# Substitutions in a nanobody facing a PaaI family thioesterase from *Achromobacter insolitus*

An arginine is the most distinctive residue of this binding site. It sits in a loop of the target, beside a histidine and two threonines, and the nanobody's third complementarity-determining region (CDR3) lies across it. The target is a PaaI family thioesterase from *Achromobacter insolitus*, and the sequence shown may be one domain of it. All structures and outcomes below are computational predictions judged at the binding interface, not laboratory measurements.

Target sequence: MLRSSEIIDRLIERQRGTLPDTFGVRPLSIAEGRMSMEMTVASWMMAPNGYLHAATQVMLADTCAGYATMAHLPDGAKGFTTLELKSNFLGTAKEGVLTVEAVAEHMGRTTQIWSATVMDANGRKLSLFRCSQIILW

Starting nanobody sequence: QVQLVESGGGLVQAGGSLRLSCAASGSISRINLMGWYRQAPGKERELVAAILVDSGATYYADSVKGRFTISRDNAKNTVYLQMNSLKPEDTAVYYCAAEYRGESDLYWGQGTQVTVSS

Co-folded model of the target and the binder:
Amino acid sequence: MLRSSEIIDRLIERQRGTLPDTFGVRPLSIAEGRMSMEMTVASWMMAPNGYLHAATQVMLADTCAGYATMAHLPDGAKGFTTLELKSNFLGTAKEGVLTVEAVAEHMGRTTQIWSATVMDANGRKLSLFRCSQIILW
Amino acid sequence: QVQLVESGGGLVQAGGSLRLSCAASGSISRINLMGWYRQAPGKERELVAAILVDSGATYYADSVKGRFTISRDNAKNTVYLQMNSLKPEDTAVYYCAAEYRGESDLYWGQGTQVTVSS
């Protein structure tokens, strides 16, 4: 039984009617300490200055880290909450597919720290993301 | 390895205040988080408050929000828990804990008793 595909199917079901679903987030794969997702840039995601709203990249990365945290919760944990996050923007895209990969930097009893990279269709890095999660017991 | 020494516990009347201290020494450079847990008689140890060492971001359990404040003195490697508006339900042994970057387990102090009388 493929653990990744089963987790992905459950994430797709769970996100229905939520912010990631509205943005068209597509979970792609999950493995030990890693998670990947994609979305397609749409014209309504532009900021008034004509560039992709910066929060679009943050939403994609934060959702990826959050799904990764849920899939890596220690046995007995009730959930998590994000204590902080930060993104550094390196570029943007006005169309096409964005991808994100989250990588675990630390998985402890009380915290998990995830980094994520948002990339355009050519694999260019658009932003670097990091967050700290508090594990709830 | 880190050594954690708590102080500041004691007996206080409901509505009163206490300030707990936790001094960290030894291998402190890899500490990612310091926090306070408490364990009441017959109950599981629960997270009360935590502070991320690098950013200073704080977390509070719902039961203590607005009453407790965690802070850290970086120069002294000491974490404080200011406990205001204490209730009898806050009676517990309070443990300082540290989490190392890259390790899953917590390191614990010996605990300090807080007793809130009605």
């Amino acid at each position: 039984m493929l653990r990744s595909s089963e987790i992905i199917d459950r994430l797709i079901e769970r996100q229905r009617g939520t912010l990631p679903d509205t943005f068209g987030v597509r979970p792609l794969s999950i493995a030990e300490g890693r998670m990947s997702m994609e979305m397609t840039v749409a014209s309504w995601m532009m900021a008034p200055n004509g560039y992709l709203h910066a929060a679009t990249q943050v939403m994609l990365a934060d959702t990826c880290a959050g799904y990764a945290t849920m899939a890596h919760l220690p046995d007995g944990a009730k959930g998590f909450t994000t204590l902080e996050l930060k993104s550094n923007f390196l570029g943007t895209a006005k169309e096409g597919v964005l991808t994100v990969e989250a990588v675990a930097e630390h998985m402890g009893r009380t915290t998990q720290i995830w980094s994520a990279t948002v990339m355009d269709a050519n694999g260019r890095k658009l932003s670097l993301f990091r967050c700290s999660q508090i594990i709830l017991w | 390895q880190v050594q954690l020494v708590e102080s500041g516990g004691g007996l206080v009347q409901a509505g009163g205040s206490l300030r707990l201290s936790c001094a960290a020494s030894g291998s402190i450079s890899r500490i990612n988080l310091m926090g306070w847990y408490r364990q009441a008689p017959g109950k599981e140890r629960e997270l009360v408050a935590a502070i991320l060492v690098d950013s200073g971001a704080t977390y509070y359990a719902d039961s203590v929000k607005g009453r407790f404040t965690i802070s850290r003195d970086n120069a002294k490697n000491t974490v404080y828990l200011q406990m205001n508006s204490l209730k009898p339900e806050d009676t517990a042994v309070y443990y300082c804990a540290a989490e190392y970057r890259g390790e899953s387990d917590l390191y614990w102090g010996q605990g300090t008793q807080v007793t809130v009388s009605s």

Residues are numbered sequentially along each chain, not by an antibody scheme. The arginine is the target's Arg109, flanked by His106, Met107, Gly108, Thr110 and Thr111. The binder's Glu99, in CDR3, hydrogen-bonds to the side chains of His106 and Thr111 and to the backbone of Arg109, Thr110 and Thr111. Ser104 pairs with Arg109 backbone to backbone, and Leu106 rests against the same arginine. In CDR1, Asn32 hydrogen-bonds to Thr111 and Leu33 lies on Thr110 and Thr111. In CDR2, Leu52 covers Leu83 and Glu84, Ser55 hydrogen-bonds to Glu84, Ala57 meets Leu83, and Tyr59 lies over Thr81, Ile134 and Leu136.

## Trial 1: Met34Gly and Arg101Glu

This trial examines Met34Gly with Arg101Glu. The predicted effect is enhanced binding, and both substitutions enter the running best. Residue 34, in CDR1, has no steady target contact before or after. Residue 101, in CDR3, touches the target's His106 only lightly in either form. Elsewhere, Glu99 gains packing against Thr110, while Asn32 loses its hydrogen bond to Thr111. One possible reason is charge: an acidic residue may suit a loop containing Arg109 better than a basic one. The contacts do not separate the two substitutions.

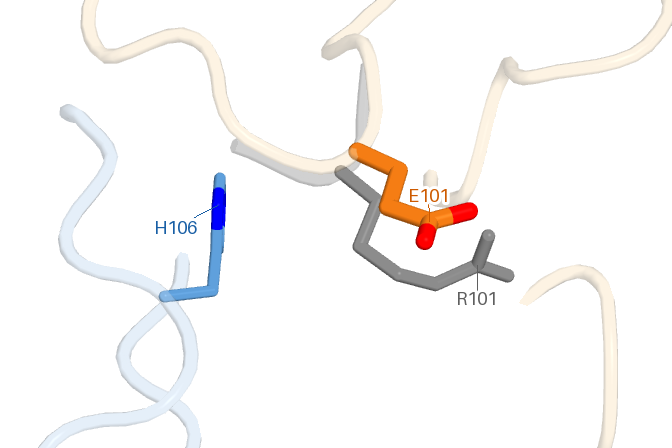
Close-up of Arg101Glu near the target's His106, with the old side chain in gray, the new one in orange and the target in blue. In every panel, a dashed line is a polar contact in that particular model; the text counts only contacts that most of the models share.

## Trial 2: Ser55Asn and Glu99Asn

Put simply, Ser55Asn with Glu99Asn is predicted to make this binder hold the target far less tightly. The running best is unchanged. Before the trial, Ser55 hydrogen-bonds to the target's Glu84, and Glu99 anchors CDR3 through its bonds to the His106–Thr111 loop. Afterward, the model gives no dependable placement, so no new contacts can be read. Asparagine is polar but uncharged, and the loss of Glu99's negative charge beside His106 and Arg109 is a plausible cause. The pairing leaves the share of each substitution open.

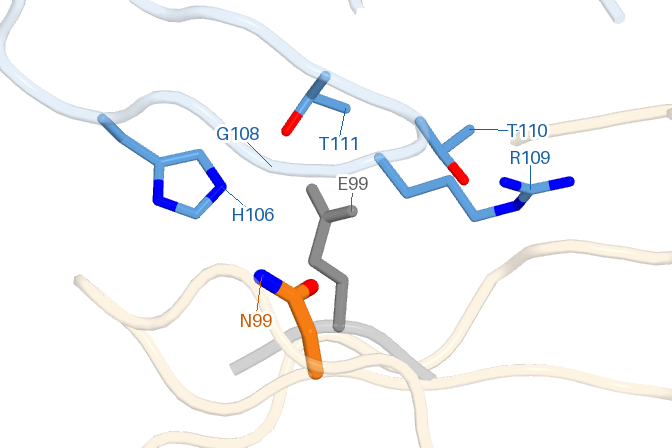
Close-up of Glu99Asn, laid onto the earlier design's pose, with the target's His106, Gly108, Arg109, Thr110 and Thr111.

## Trial 3: Ser55Asn and Glu101His

There is reason to expect, from the prediction, that Ser55Asn with Glu101His makes binding to the target weaker. Neither is carried forward. Asn55 keeps the hydrogen bond to Glu84 that Ser55 makes, so that contact does not explain the decline. His101 still brushes the target's His106 and now reaches Glu105 lightly as well. The change that stands out is the loss of the negative charge at position 101, which may matter near Arg109. Because this pair keeps a defined pose, Ser55Asn by itself looks less likely to account for the collapse in the previous trial, though that is not proven.

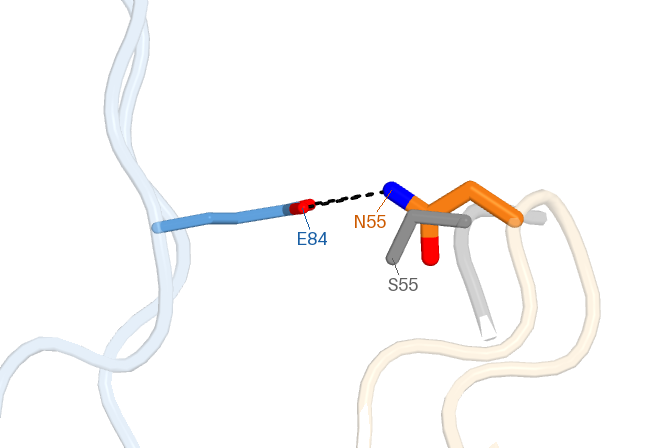
Close-up of Ser55Asn with the target's Glu84.

## Trial 4: Asn32Tyr and Leu52Trp

The variant with Asn32Tyr and Leu52Trp is built from the running best. Toward the target, it is predicted to be much the weaker binder, and the running best stands. Asn32 had only light contact with the target's His106 and Thr111, while Leu52 was packed against Leu83 and Glu84. With both replaced, the predicted pose is no longer trustworthy. Each new side chain is a large aromatic in place of a smaller residue, so crowding is a reasonable inference. Which of the two positions is less tolerant cannot be told from this trial.

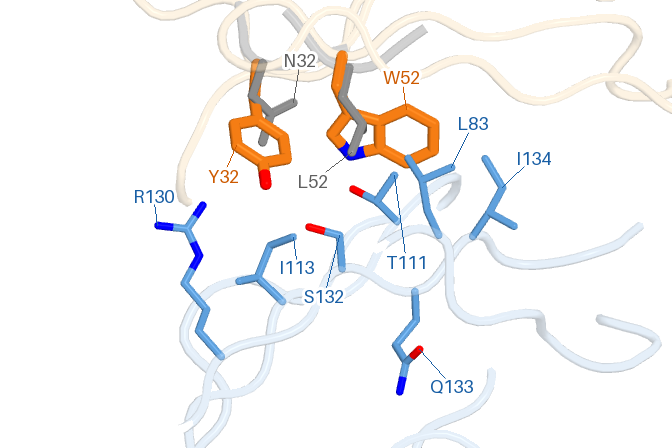
Close-up of Leu52Trp and Asn32Tyr, with target residues including Leu83, Thr111, Ser132 and Ile134.

## Trial 5: Tyr59Arg and Glu99Tyr

It is Tyr59Arg with Glu99Tyr whose consequences are reported here: predicted binding worsens by a large margin. Neither substitution is kept. Tyr59 had been lying over the target's Thr81, Ile134 and Leu136, a largely nonpolar patch, and Glu99 had been holding the loop from His106 to Thr111. The variant yields no reliable pose, so the fate of these contacts is unknown. Chemically, both exchanges look unfavorable: a positive charge replaces an aromatic ring over the nonpolar patch, and a neutral ring replaces the acid facing His106 and Arg109.

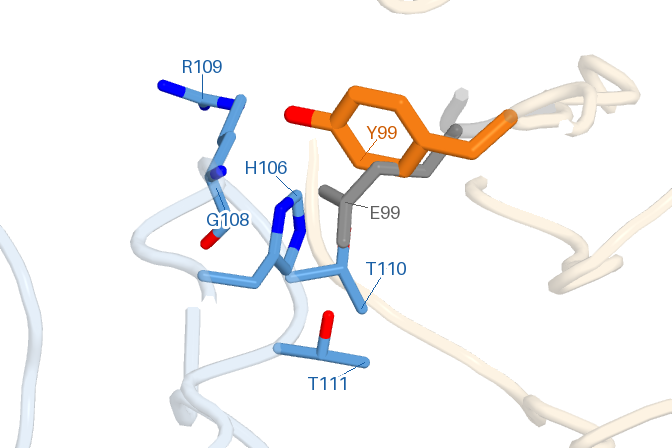
Close-up of Glu99Tyr, laid onto the earlier design's pose, with the target's His106, Gly108, Arg109, Thr110 and Thr111.

## Trial 6: Asn32Ile and Ser104Ala

The engagement of the Asn32Ile and Ser104Ala variant with the target likely intensifies, according to the prediction. Both substitutions join the running best. Where Asn32 made only glancing contact with the target's His106 and Thr111, Ile32 packs against His106. At position 104, the backbone pairing with Arg109 survives, as it can when only the side chain changes. Glu99 gives up its hydrogen bond to the side chain of Thr111. The firmer nonpolar contact of Ile32 may account for the gain, but the pair was not tested apart.

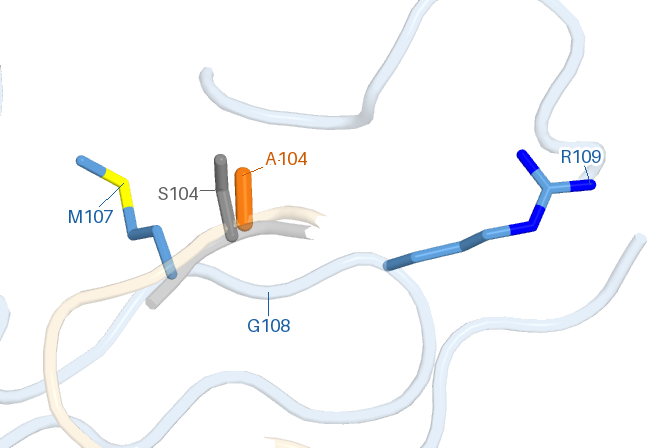
Close-up of Ser104Ala with the target's Met107, Gly108 and Arg109.

## Trial 7: Leu33Pro and Ser55Glu

This trial examines Leu33Pro with Ser55Glu. The predicted effect is greatly reduced binding, and the running best is retained. Leu33 had rested on the target's Thr110 and Thr111, and Ser55 had hydrogen-bonded to Glu84. No settled arrangement emerges once both are changed. The clearest chemical objection is at position 55, where a second negative charge would face the target's Glu84 and like charges repel. Leu33Pro may contribute too, and nothing here divides the effect.

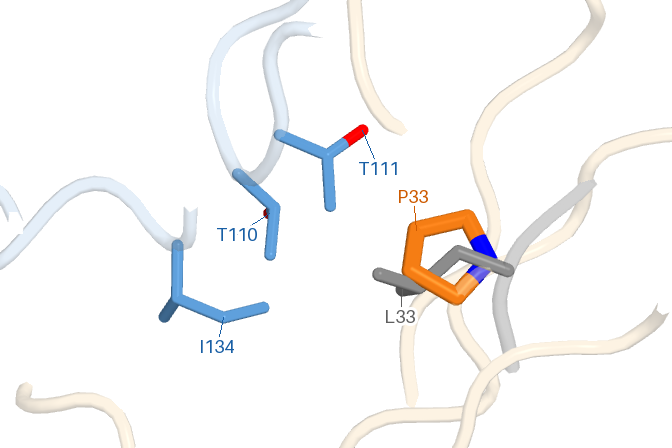
Close-up of Leu33Pro with the target's Thr110, Thr111 and Ile134.

## Trial 8: Leu52Phe and Gly102Arg

Put simply, Leu52Phe with Gly102Arg is predicted to make this binder hold the target less tightly. Neither is adopted. Phe52 keeps the contact with the target's Leu83 and adds Thr111, Ser132 and Ile134, but loses Glu84. Its neighbor Tyr59 shifts as well, gaining Leu83 and losing Thr81 and Leu136. In CDR3, the backbone hydrogen bond from residue 102 to His106 disappears, leaving Arg102 with a slight touch. The larger ring at position 52 may win its own contacts at the expense of Tyr59, although Gly102Arg could equally be responsible.

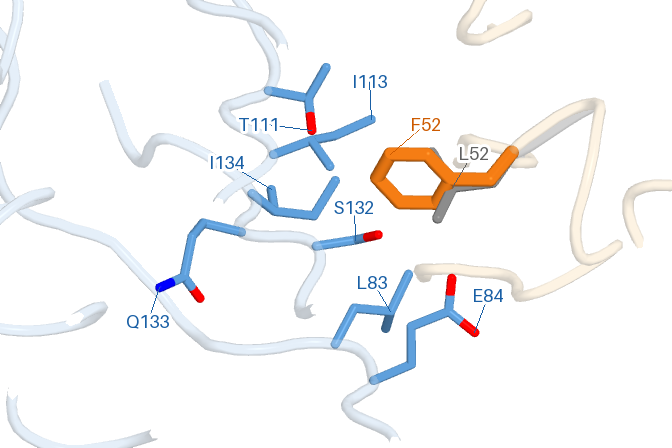
Close-up of Leu52Phe, with target residues including Leu83, Glu84, Thr111, Ser132 and Ile134.

## Trial 9: Tyr59Trp and Glu103Ser

There is reason to expect, from the prediction, that Tyr59Trp with Glu103Ser makes binding neither stronger nor weaker. With no clear difference, the running best keeps Tyr59 and Glu103. Trp59 still covers the target's Ile134 and Leu136 but no longer Thr81. Ser103 keeps the same light contacts with His106, Met107 and Gly108 as Glu103. Glu99 gains a hydrogen bond to Thr110 and loses its packing on His106, while Gly102 loses its backbone hydrogen bond to His106. Tryptophan is also a large aromatic, which may be why it can stand in for tyrosine here.

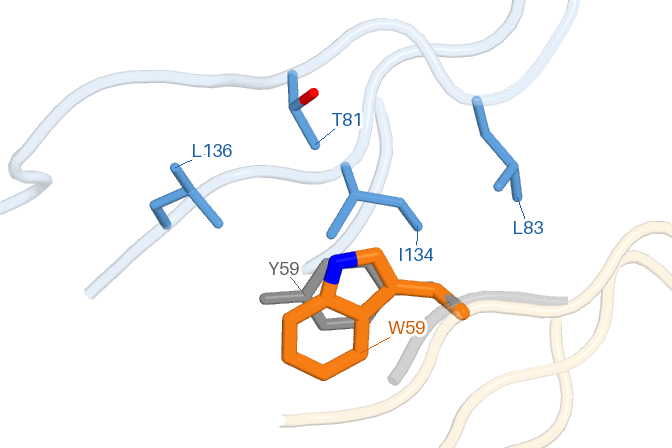
Close-up of Tyr59Trp with the target's Thr81, Leu83, Ile134 and Leu136.

## Trial 10: Ile32Arg and Tyr59Leu

The variant with Ile32Arg and Tyr59Leu is built from the running best. Toward the target, it is predicted to be far the weaker binder, and both substitutions are dropped. Ile32 had been packed against the target's His106, and Tyr59 against Thr81, Ile134 and Leu136. The model cannot place the variant with confidence. Arginine exchanges a nonpolar contact for a positive charge, and leucine removes the aromatic ring from position 59. Either loss could plausibly hurt, and the trial does not rank them.

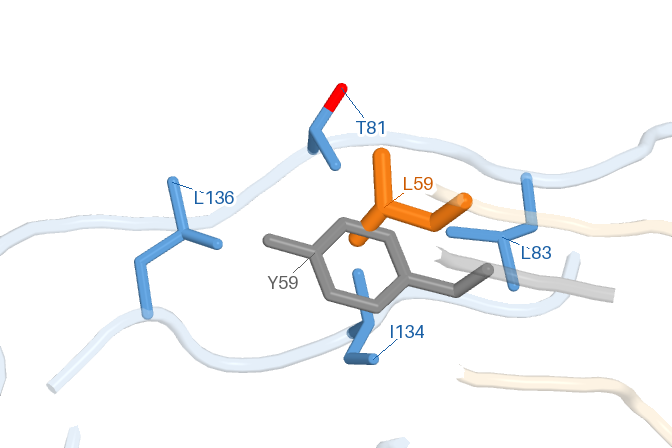
Close-up of Tyr59Leu with the target's Thr81, Leu83, Ile134 and Leu136.

## Trial 11: Leu52Gly and Leu106Ala

It is Leu52Gly with Leu106Ala whose consequences are reported here: predicted binding worsens sharply. The running best carries on without them. Leu52 had covered the target's Leu83 and Glu84, whereas Leu106 had only grazed Arg109 and Thr110. The resulting pose is too uncertain to interpret. Both substitutions cut away nonpolar bulk, and glycine leaves no side chain to fill the space over Leu83. That loss of bulk is a reasonable inference for the pair, not a verdict on either one.

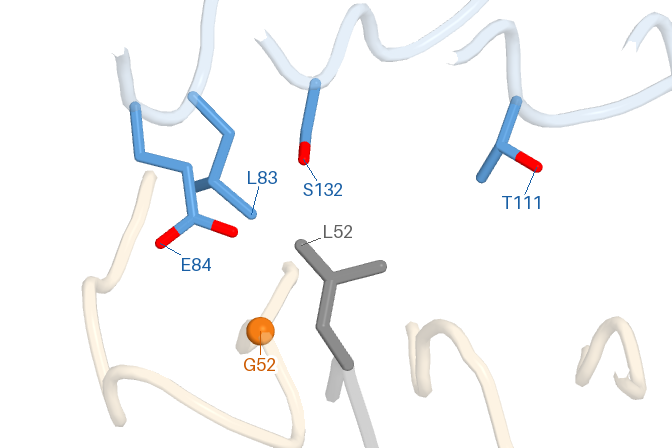
Close-up of Leu52Gly with the target's Leu83, Glu84, Thr111 and Ser132.

## Trial 12: Leu33Val and Tyr100Pro

The engagement of the Leu33Val and Tyr100Pro variant with the target likely fades, according to the prediction. Neither is carried forward. Val33 keeps its contact with the target's Thr111 but loses Thr110, as might be expected of a smaller side chain. Position 100 has the same faint contact with His106 before and after. Tyr59 gains Leu83, and Gly102 loses its backbone hydrogen bond to His106. That last loss also accompanied Tyr59Trp with Glu103Ser, where binding was predicted to hold, so it seems insufficient as an explanation by itself.

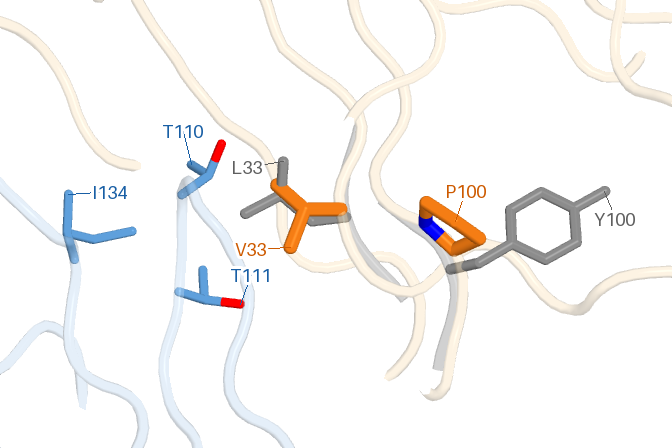
Close-up of Leu33Val and Tyr100Pro with the target's Thr110, Thr111 and Ile134.

## Trial 13: Leu52Glu and Tyr59Ile

This trial examines Leu52Glu with Tyr59Ile. The predicted effect is greatly reduced binding, so the running best remains in place. Two adjoining CDR2 contacts are altered together: Leu52 on the target's Leu83 and Glu84, and Tyr59 on Thr81, Ile134 and Leu136. The prediction offers no credible pose for the result. A glutamate at position 52 would bring negative charge toward Glu84 and put a charged group where a nonpolar one had covered Leu83. Tyr59Ile also removes an aromatic ring, so the blame cannot be assigned to one position.

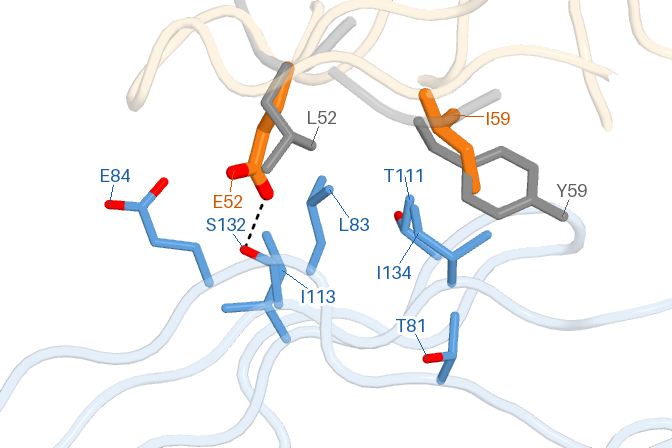
Close-up of Leu52Glu and Tyr59Ile, with target residues including Thr81, Leu83, Glu84 and Ile134.

## Trial 14: Ala104Ser and Leu106Pro

Put simply, Ala104Ser with Leu106Pro is predicted to make this binder hold the target more tightly. Both enter the running best, returning position 104 to its starting residue. The backbone pairing between residue 104 and the target's Arg109 is again unaffected. Pro106 packs against Arg109, where Leu106 had made only slight contact, and the framework residue Trp108 now packs there too. Tyr59 exchanges Leu136 for Leu83. Glu99 gains a hydrogen bond to Thr110 but loses its packing on His106 and its bond to the backbone of Thr111. Fuller nonpolar cover around Arg109 is a likely contributor, with the two substitutions still unseparated.

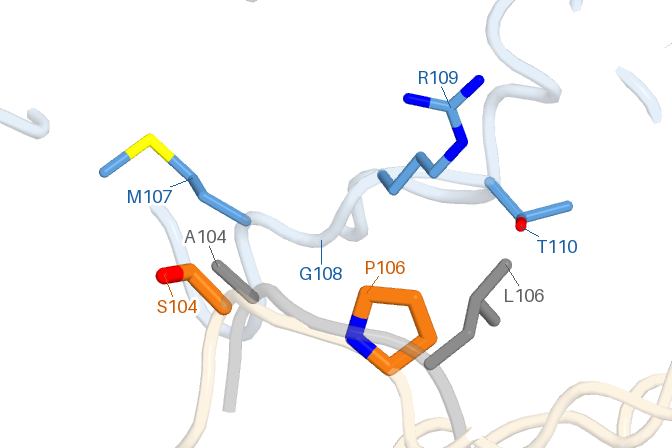
Close-up of Ala104Ser and Leu106Pro with the target's Met107, Gly108, Arg109 and Thr110.

## Trial 15: Leu33Ile and Glu99Leu

There is reason to expect, from the prediction, that Leu33Ile with Glu99Leu makes binding to the target much weaker. Both are set aside. In the running best, Glu99 hydrogen-bonds to the side chains of His106 and Thr110 and to the backbone of Arg109 and Thr110, while Leu33 rests on Thr110 and Thr111. The variant's position on the target is left unresolved. Leucine cannot replace the charge or the side-chain hydrogen bonds of Glu99, which is a strong candidate reason. Leu33Ile is the milder change chemically, but its effect is not isolated.

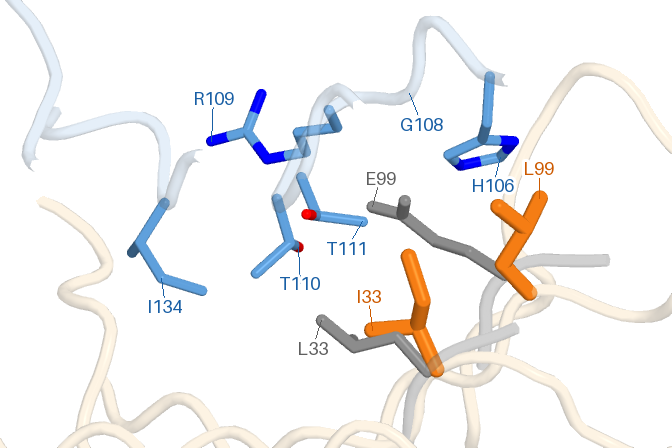
Close-up of Glu99Leu and Leu33Ile, laid onto the earlier design's pose, with target residues including His106, Arg109, Thr110 and Thr111.

## Trial 16: Thr58Ile and Tyr59Leu

The variant with Thr58Ile and Tyr59Leu is built from the running best. Toward the target, it is predicted to be the weaker binder, and neither substitution is retained. Ile58 has the same marginal contact with the target's Leu83 as Thr58. Leu59 keeps Leu83 and Ile134 but loses Thr81. Changes spread further: Ile32 gains Thr111, and Glu99 regains His106 packing and a bond to the backbone of Thr111, but Leu33, Tyr37 and Leu47 all lose contact with Thr110. Leucine's smaller, non-aromatic side chain may cover the patch less well than tyrosine does.

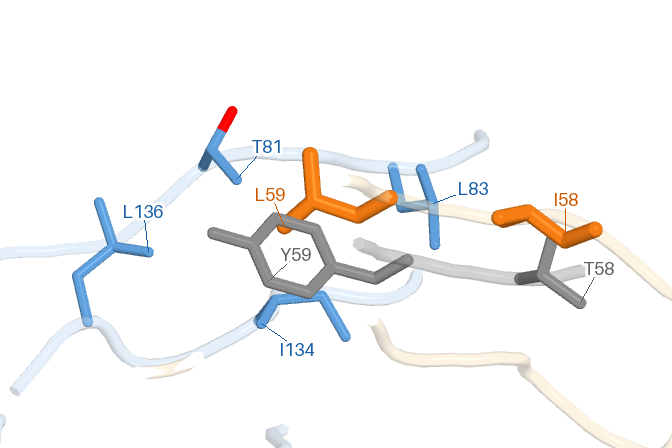
Close-up of Tyr59Leu and Thr58Ile with the target's Thr81, Leu83, Ile134 and Leu136.

## Trial 17: Ser55Ala and Ser104His

It is Ser55Ala with Ser104His whose consequences are reported here: predicted binding worsens. The running best stays as it was. Ala55 cannot make the side-chain hydrogen bond to the target's Glu84 and is left with a faint contact. His104 retains the backbone pairing with Arg109 and adds packing on Gly108. Further contacts appear between Tyr37 and Trp137, Leu52 and Thr111, and Tyr59 and Leu136. More contacts therefore do not bring a better prediction here, and the lost polar link to Glu84 is one possible reason.

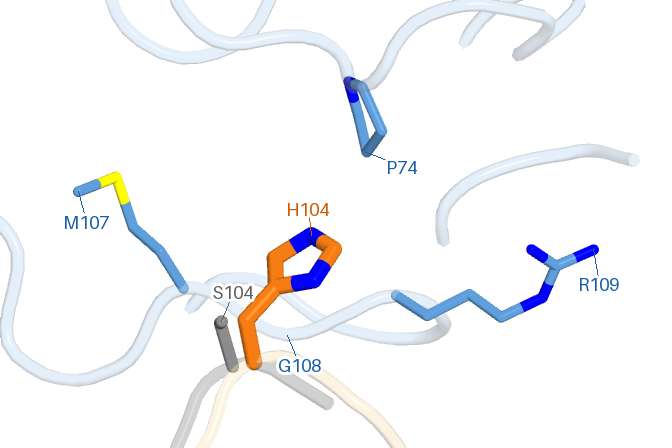
Close-up of Ser104His with the target's Pro74, Met107, Gly108 and Arg109.

## Trial 18: Ala57Tyr and Glu99Thr

The engagement of the Ala57Tyr and Glu99Thr variant with the target likely fades severely, according to the prediction. The running best is not replaced. Ala57 had sat against the target's Leu83, and Glu99 had bonded to His106, Arg109 and Thr110. After the exchange, the model no longer supports a definite pose. Threonine is polar but shorter and uncharged, so it is a poor substitute for glutamate beside His106 and Arg109. A bulky tyrosine in place of alanine might also crowd Leu83, and the two effects remain entangled.

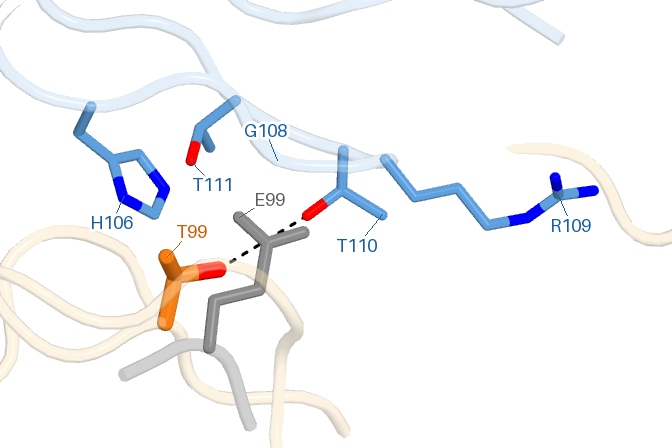
Close-up of Glu99Thr with the target's His106, Gly108, Arg109, Thr110 and Thr111.

## The resulting design

The overall best is the running best formed by Ala104Ser with Leu106Pro. It differs from the starting nanobody by Asn32Ile, Met34Gly, Arg101Glu and Leu106Pro, and is predicted to be far better than that start, with a confidently modelled interface.

Final nanobody sequence: QVQLVESGGGLVQAGGSLRLSCAASGSISRIILGGWYRQAPGKERELVAAILVDSGATYYADSVKGRFTISRDNAKNTVYLQMNSLKPEDTAVYYCAAEYEGESDPYWGQGTQVTVSS

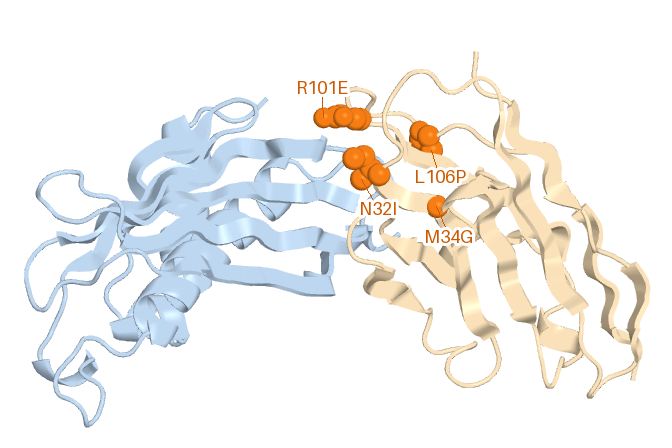
The whole final complex, with the target in pale blue, the binder in pale orange and the side chains that differ from the start as orange spheres.

## What this target wants from a binder

The predictions favor an acidic anchor at position 99, facing the target's loop from His106 to Thr110. Asparagine, tyrosine, leucine and threonine there all coincide with large predicted losses, though always alongside a second substitution. Glutamate at position 101 also appears in the favored design, on thinner evidence.

Around that anchor, the predictions favor compact nonpolar side chains: isoleucine at 32 against His106, leucine at 33 against Thr110 and Thr111, and proline at 106 against Arg109. Position 104 works through its backbone, which keeps its pairing with Arg109 whether the residue is serine, alanine or histidine.

In CDR2, leucine at 52 is preferred over every replacement tried: tryptophan, phenylalanine, glycine and glutamate. Position 59 favors a large aromatic, since tryptophan roughly matches tyrosine, while variants with leucine, isoleucine or arginine fare worse. Serine at 55 supplies a small polar partner for Glu84, and alanine at 57 fits beside Leu83.

What to avoid, on these predictions, is neutralizing position 99, placing negative charge near Glu84, putting arginine at 32 or 59, and either hollowing out or overfilling position 52. Since every trial changes two residues at once, these remain well-supported tendencies rather than isolated effects.